Client: How does an antibody grip a largely helical surface where methionine and aromatic rings lie among polar groups? The target is a LexA family protein from Bradyrhizobium.

Target sequence: MSQKSGARFTEKQGHYLAFIYTYSHMFGRPPAEADMRRHFGVSPPSVHQMIVTLERNGLIRRRADTPRSIEILVRPENLPILSWLGIKPSKSL

Starting antibody Fv: VH: DVQLKQSGSSLVQPSQSLSVTCTVSGFSLTNSLIHWVRQSPGKGLEWLGVIFPSGLTFYNAAFISRLSITKDNSKSQVFFKMNSLQARDTAIYYCARIKITFRPGYGMDYWGQGTSVTVSS VL: DIQVTQTPSSLSASLGGKVTITCKTSQDISKWLAWYQHKPGKGPRLLIHYASTLAPGIPSRFSGSGSGRDYSFSISNLEPEDIATYYCLQRNGDPTFGGGTKLEIK

Predicted complex (target, then binder):
Amino acid sequence: MSQKSGARFTEKQGHYLAFIYTYSHMFGRPPAEADMRRHFGVSPPSVHQMIVTLERNGLIRRRADTPRSIEILVRPENLPILSWLGIKPSKSL
Amino acid sequence: DVQLKQSGSSLVQPSQSLSVTCTVSGFSLTNSLIHWVRQSPGKGLEWLGVIFPSGLTFYNAAFISRLSITKDNSKSQVFFKMNSLQARDTAIYYCARIKITFRPGYGMDYWGQGTSVTVSS
Amino acid sequence: DIQVTQTPSSLSASLGGKVTITCKTSQDISKWLAWYQHKPGKGPRLLIHYASTLAPGIPSRFSGSGSGRDYSFSISNLEPEDIATYYCLQRNGDPTFGGGTKLEIK
């Protein structure tokens, strides 16, 4: 049985959320789909389908046809941002 | 103690390449962004690029054709390479970190000591 | 992309006085602006981030304010150690520094 809250997402979805958060944290605005395509090394339809899926699942909000309008609906504290960016915890592991 | 230690100053001939190593301690490259910034006599400070914990990079558009930032997490080192230097590239080059936090708008809180680069004419 | 106009380019002020430096941006940067102090021979020092938040260990005589396209930075009770060049940095989009303000104290 799974919870359907915004805190539940697949590992791949989590990687997209982590990238969107980190990019926004660095550049003060969300990434465009082109930025995500470049980062994940996937086709434009694949990025777009993932964005539609994230929106449908209530994990993001966006304005249609407006670039850089993605807003994450998951609280940042609930993002394991280090593991989704390929970052390990401190070297004390 | 957070530190960023840069390789020493260099004299470069025109059209040659610059390589600077930034060695970090007191934090992990796997949870911080490393930026490169230069100070030139006529332009003050200029942002050059950033490397993410994942290895993803973003570059200032004016430098993207000749700039490469890479890293080795196990050695705690970030490598800056810039090709085709000209006299106008004479500057002090800095590495700096931004830690990843949940609050927006953090600044570059720790900087290297700088690497003075002179491009001879 | 985003242009930053920092004024003035230089300042001279008396010990114990107050100075104000401004940065204006070509677009709204939503407070994504930091202020740095830079002295010869050292890397820059972060003073303020997110327009008005003091960095750790920075005395409260340094302050920042602003929103949208208009940002201000002030130093009150000037001390000899404040002789430096000051820069703003916006990072809503590709980061852009202001042109700098050289502060001298009489």

Consultant: It has to cover greasy side chains without stranding hydrogen-bonding groups away from water. Every structure and effect here is predicted, with no measurements behind it. Numbering runs sequentially along each chain, and antibody residues are marked heavy or light.

Client: Heavy Phe58 rests against target Tyr23 and Phe27, while heavy Arg103 grazes target His25. Is binding predicted to be better with heavy F58I/R103Y?

Consultant: No, worse. The design has no reliable placement on the target. Losing the ring at heavy 58 may matter, but the mutations cannot be separated.

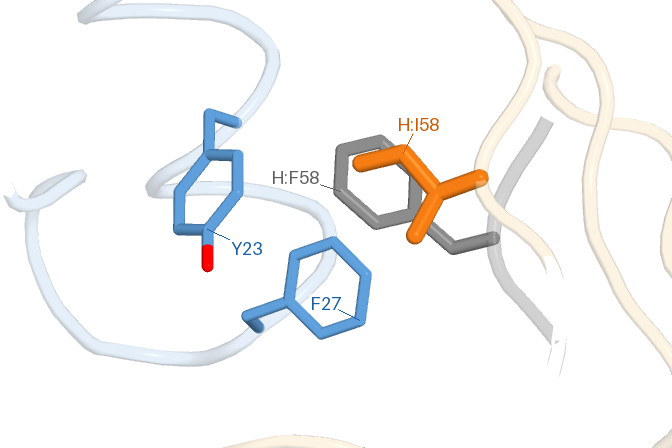
Heavy F58I beside target Tyr23 and Phe27, with the old side chain gray, the new one orange and target residues blue. Dashes in these pictures mark polar contacts in a single prediction; the text goes by what most predictions agree on, which may be fewer bonds.

Client: Light Arg91 hydrogen-bonds to the backbone of target His25 and Met26. Does light R91W improve the modelled fit?

Consultant: No, predicted binding worsens greatly, and the pose is uncertain. A rigid indole probably cannot reproduce arginine's reach to that backbone.

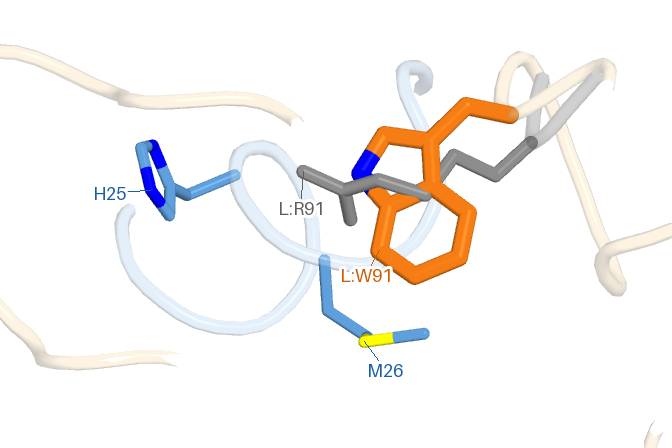
Light R91W overlaid on the template's pose, near target His25 and Met26.

Client: Heavy Val50 touches target Met26. Does heavy V50K lose predicted affinity?

Consultant: Yes, a great deal. No dependable complex emerges, plausibly because burying a charge beside methionine is costly.

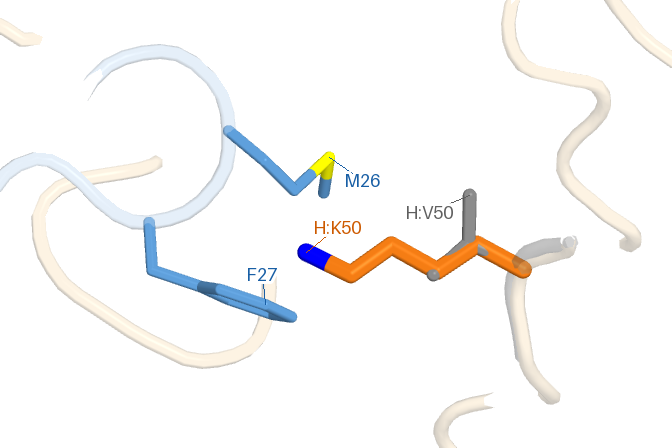
Heavy V50K overlaid on the template's pose, near target Met26 and Phe27.

Client: Is the antibody expected to bind better with light R91T, which puts a small hydroxyl side chain where arginine bonds to the target backbone?

Consultant: No, far worse. Its placement is unresolved, and threonine is probably too short to make those bonds.

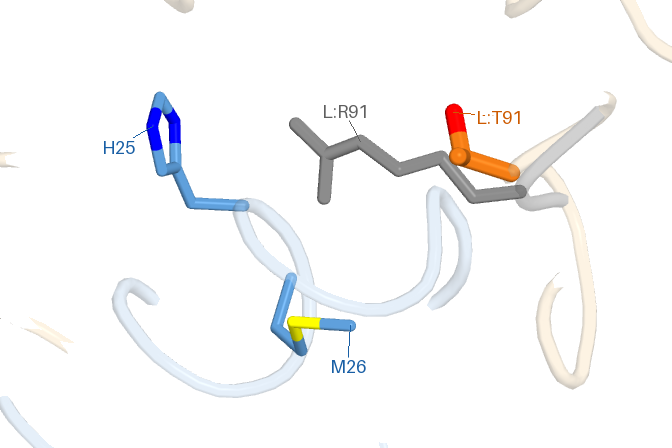
Light R91T overlaid on the template's pose, near target His25 and Met26.

Client: Heavy Phe58 contacts target Tyr23 and Phe27, and light Asn92 skims target Phe27, Gly28 and Arg29. Does heavy F58L/light N92D improve complementarity?

Consultant: No, computed binding is much worse, with no trustworthy pose. The ring at heavy 58 is again missing, though the added negative charge could also be responsible.

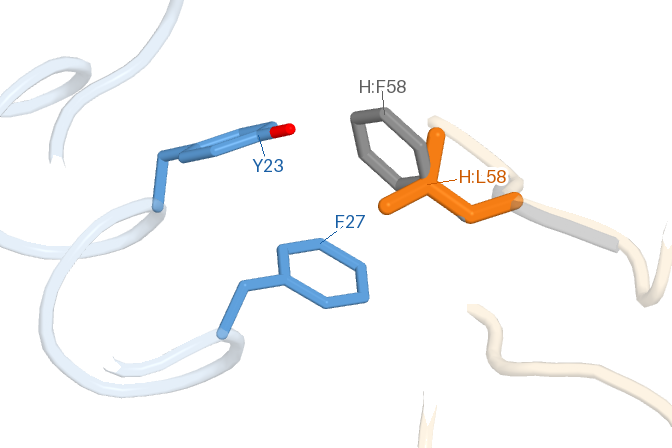
Heavy F58L overlaid on the template's pose, near target Tyr23 and Phe27.

Client: Heavy Pro53 lies against target Ile87. Does heavy P53W cost predicted affinity?

Consultant: No, it is about preserved, and the template stays. Tryptophan reaches target Phe19, Thr22, His39 and Leu85, and heavy Ser54 gains a hydrogen bond to target His39. Heavy Phe52 trades target Thr22 for Phe19, so rearrangement may offset the added packing.

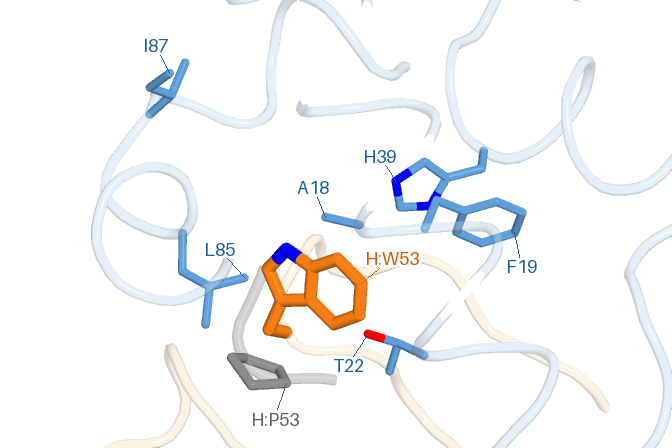
Heavy P53W among target Phe19, Thr22, His39, Leu85 and Ile87.

Client: Light R91N offers an amide in place of the arginine bonded to target His25 and Met26. Is modelled binding better?

Consultant: No, far worse, and there is no clear docking arrangement. Asparagine can donate hydrogen bonds, but lacks the length and charge that seem useful here.

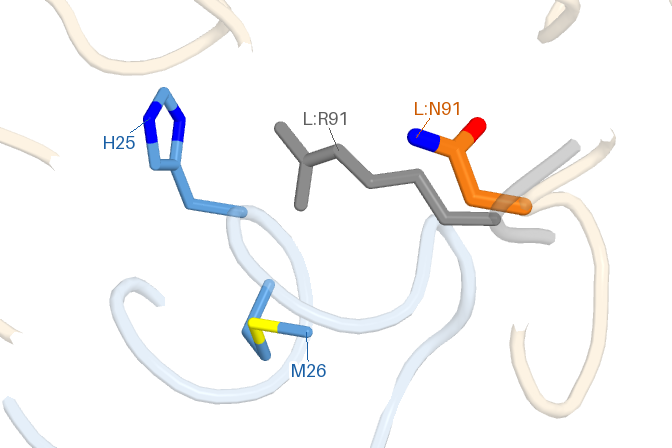
Light R91N overlaid on the template's pose, near target His25 and Met26.

Client: Heavy P53M/K99E replaces the proline on target Ile87 and a lysine that brushes target His25. Does the fit improve?

Consultant: No, predicted binding worsens. The geometry is too uncertain to explain why; either a loosened loop or the charge reversal could contribute.

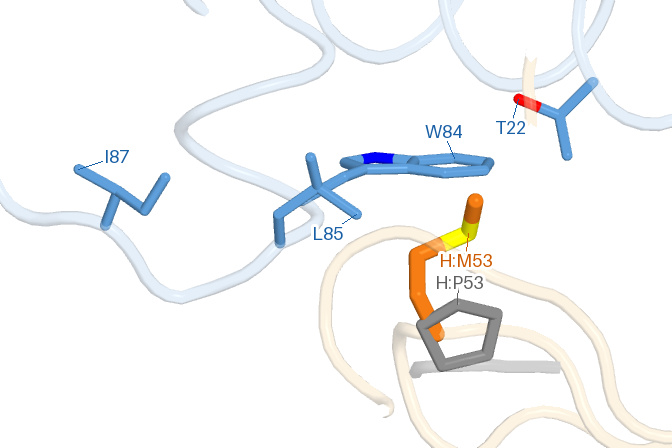
Heavy P53M near target Thr22, Trp84, Leu85 and Ile87.

Client: Heavy Thr30 contacts target Ile87, and heavy Phe58 meets target Tyr23 and Phe27. Does heavy T30S/F58Y lose computed affinity?

Consultant: No, it gains, and this becomes the template. Serine only grazes target Leu85, while tyrosine keeps the aromatic contacts and adds target Arg38. The heavy Thr57 backbone also bonds to that arginine, and heavy Ile100 meets target Leu85, though heavy Leu56 leaves target Phe19 and heavy Phe102 leaves target Tyr21. A ring with a polar tip may suit this mixed patch, but neither mutation earns sole credit.

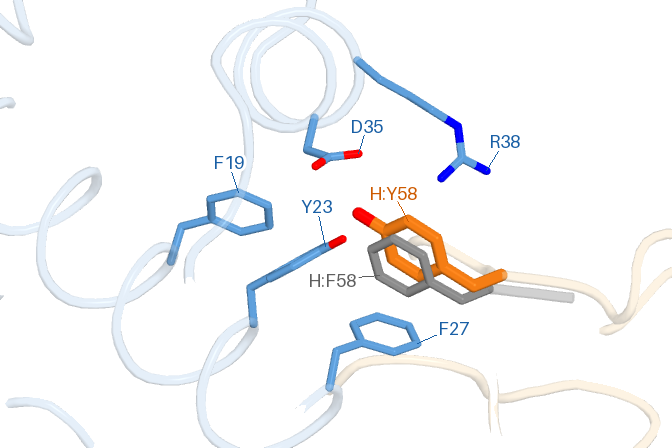
Heavy F58Y near target Tyr23, Phe27, Asp35 and Arg38.

Client: Heavy Leu56 now sits against target Arg38 and His39. Is binding predicted to be better with heavy L56Y?

Consultant: Yes, better, and the mutation is carried forward. Tyrosine contacts target Phe19, Tyr23 and His39, while heavy Tyr58 gives up target Tyr23. Heavy Phe52 gains target Phe19, heavy Ile100 gains target Tyr21, and heavy Ser54 bonds to target His39. A flat ring probably fits this aromatic cluster better than branched leucine.

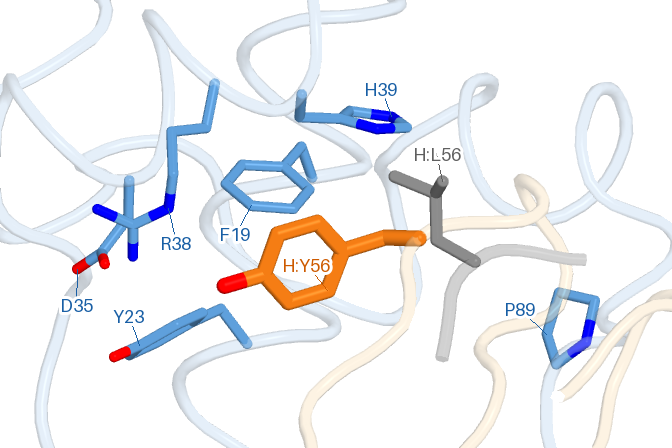
Heavy L56Y among target Phe19, Tyr23, Arg38 and His39.

Client: Heavy S54F replaces that serine bonded to target His39. Does complementarity improve?

Consultant: Yes, modelled binding improves, making this the template. Phenylalanine covers target Phe19, Thr22 and His39, while heavy Phe52 releases target Phe19. The broader packing apparently outweighs a hydrogen bond that water could also supply.

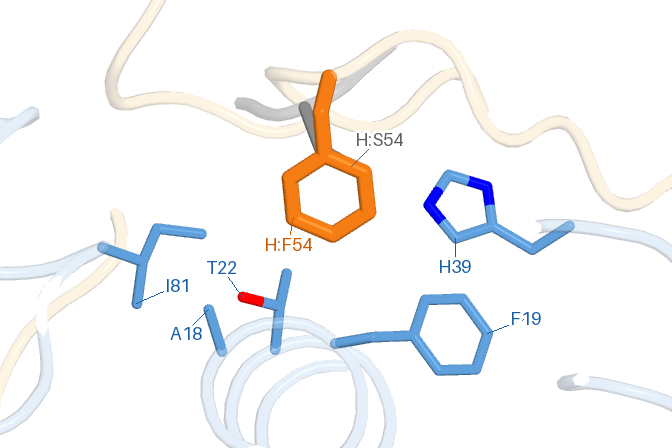
Heavy S54F beside target Phe19, Thr22 and His39.

Client: Heavy Asn31 has only a glancing contact with target Leu85. Does heavy N31Q lose expected affinity?

Consultant: No, it stays about level, and the mutation is not kept. Glutamine reaches target Leu82, but a polar amide against leucine probably offers little.

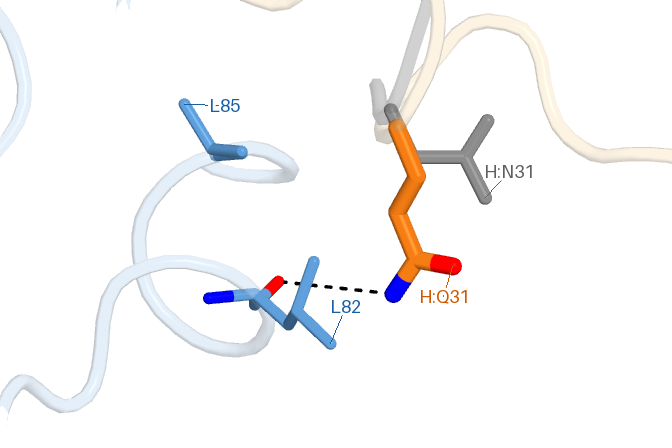
Heavy N31Q near target Leu82 and Leu85.

Client: Heavy Phe102 leans on target Pro76 and Glu77. Is computed binding better with heavy F102L?

Consultant: No, about the same, so phenylalanine stays. Leucine touches target Pro76, Leu82, Pro89 and Leu93, while heavy Ile100 loses target His25. This position seems to accept either hydrophobic shape.

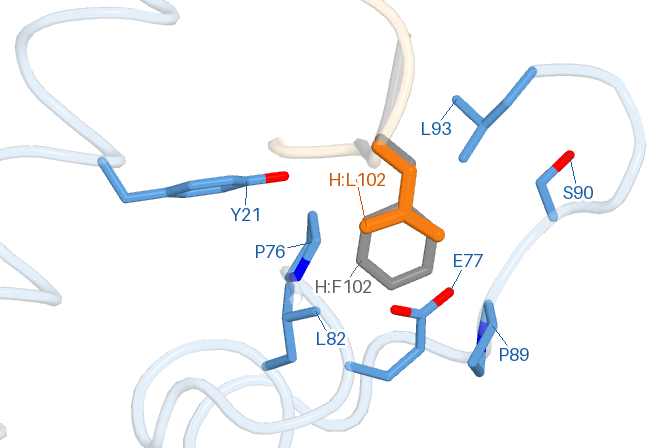
Heavy F102L among target Pro76, Glu77, Leu82, Pro89 and Leu93.

Client: Heavy Phe52 nestles among target Thr22, Tyr23, Met26 and Phe27, and heavy Ile98 just reaches target His25. Does heavy F52H/I98L improve the fit?

Consultant: No, predicted binding worsens sharply. Histidine retains only target Thr22, with a hydrogen bond, and leucine skims target His25 and Met26. Despite some new contacts elsewhere, heavy His35 loses target Met26 and heavy Phe54 loses target Phe19 and Thr22. A smaller, polar ring likely disrupts the central packing, although leucine may share the blame.

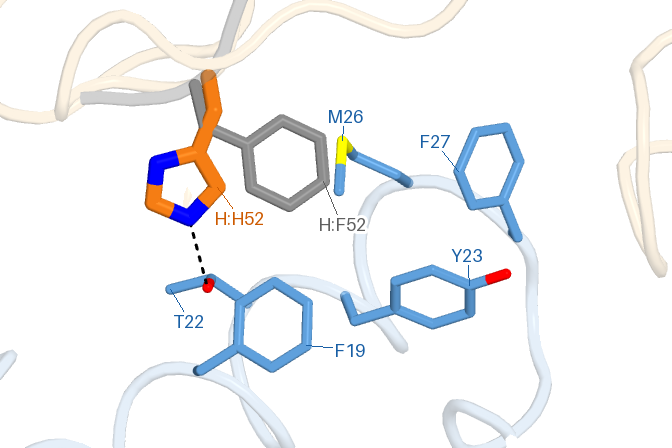
Heavy F52H among target Thr22, Tyr23, Met26 and Phe27.

Client: In this template, light Arg91 bonds to the backbone of target Met26. Does light R91L lose predicted affinity?

Consultant: Yes, affinity is expected to fall. Leucine only brushes target Met26, Phe27 and Gly28, and heavy Val50 loses target Met26. Gains elsewhere, including a bond from heavy Tyr56 to target Asp35, apparently cannot replace arginine's hold on the backbone.

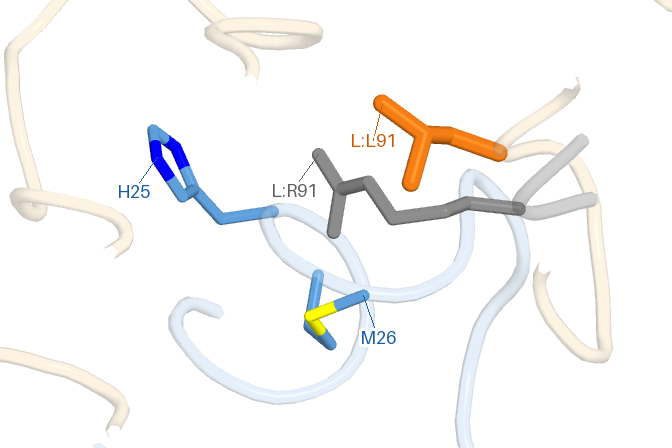
Light R91L near target His25 and Met26.

Client: Light Asp94 has no lasting contact with the target. Is modelled binding better with light D94E?

Consultant: No, about the same, and the template stands. Glutamate grazes target Phe27, and light Pro95 picks up target Met26. Extending the same charge at the rim probably changes little.

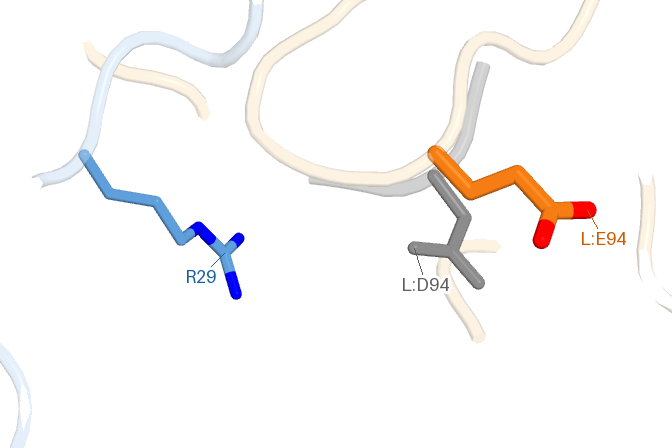
Light D94E near target Arg29.

Client: Heavy Leu33 touches target Met26, and heavy Tyr58 touches target Phe27. Does heavy L33N/Y58F improve complementarity?

Consultant: No, computed binding worsens. Phenylalanine keeps target Phe27, but asparagine scarcely reaches target Met26, and heavy Val50 loses it. New bonds from heavy Tyr56 to target Asp35 and heavy Thr101 to target His25 do not compensate. A less greasy pocket for the methionine is a plausible cause, though the lost hydroxyl may count too.

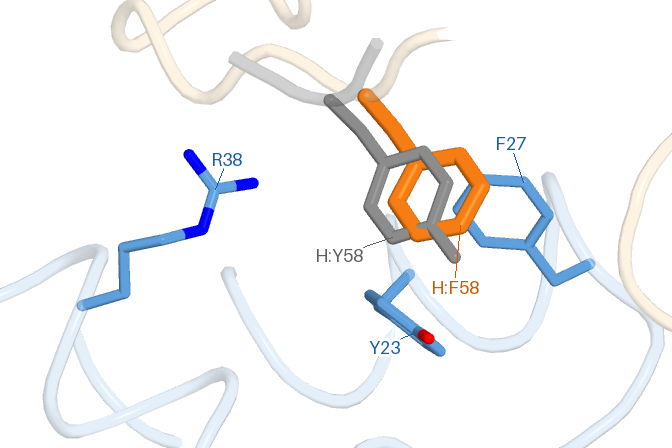
Heavy Y58F near target Tyr23, Phe27 and Arg38.

Client: Light Trp32 lies across target His25, Phe27 and Gly28. Does light W32Q lose predicted affinity?

Consultant: Yes, it does. Glutamine keeps only target Gly28, and heavy Val50 loses target Met26. The broad indole probably covers this stretch in a way a slender amide cannot.

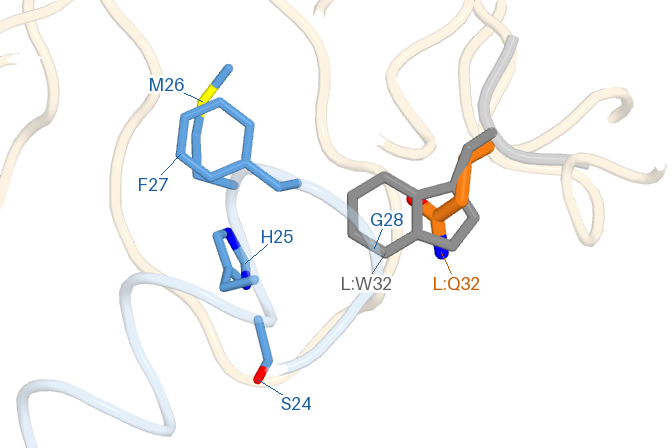
Light W32Q beside target His25, Met26, Phe27 and Gly28.

Client: Which design comes out best overall?

Consultant: The one carrying heavy T30S/S54F/L56Y/F58Y. It is predicted to bind far better than the start, with a confidently modelled interface.

Final sequence: VH: DVQLKQSGSSLVQPSQSLSVTCTVSGFSLSNSLIHWVRQSPGKGLEWLGVIFPFGYTYYNAAFISRLSITKDNSKSQVFFKMNSLQARDTAIYYCARIKITFRPGYGMDYWGQGTSVTVSS VL: DIQVTQTPSSLSASLGGKVTITCKTSQDISKWLAWYQHKPGKGPRLLIHYASTLAPGIPSRFSGSGSGRDYSFSISNLEPEDIATYYCLQRNGDPTFGGGTKLEIK

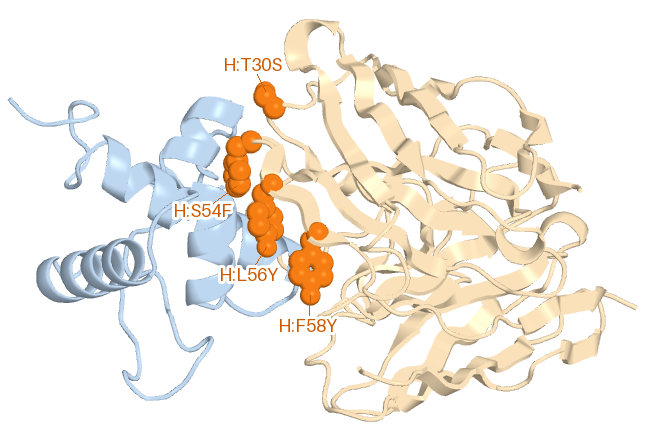
The final complex, with the target pale blue, the antibody pale orange and side chains that differ from the start as orange spheres.

Client: What does this target want from a binder?

Consultant: The predictions favor a largely nonpolar pocket for target Met26, formed by heavy Leu33, His35, Val50 and Phe52. Beside it they favor aromatic rings: heavy Phe54 and Tyr56 over the patch of target Phe19, Thr22, Tyr23 and His39, and heavy Tyr58 against target Phe27.

On the light chain, they favor the long, charged donor of light Arg91 at the target Met26 backbone and the broad ring of light Trp32. Backbone hydrogen bonds from light Gly93 to target Phe27, and from heavy Thr101 to target Tyr21 and His25, complete the modelled grip.

Heavy 31, heavy 102 and light 94 tolerate the conservative changes tried, without predicted gain. The predictions argue against replacing light Arg91, shrinking light Trp32 or putting lysine at heavy 50. Less certainly, since those mutations come in pairs, they disfavor polar residues at heavy 33 and 52 and aliphatic ones at heavy 58.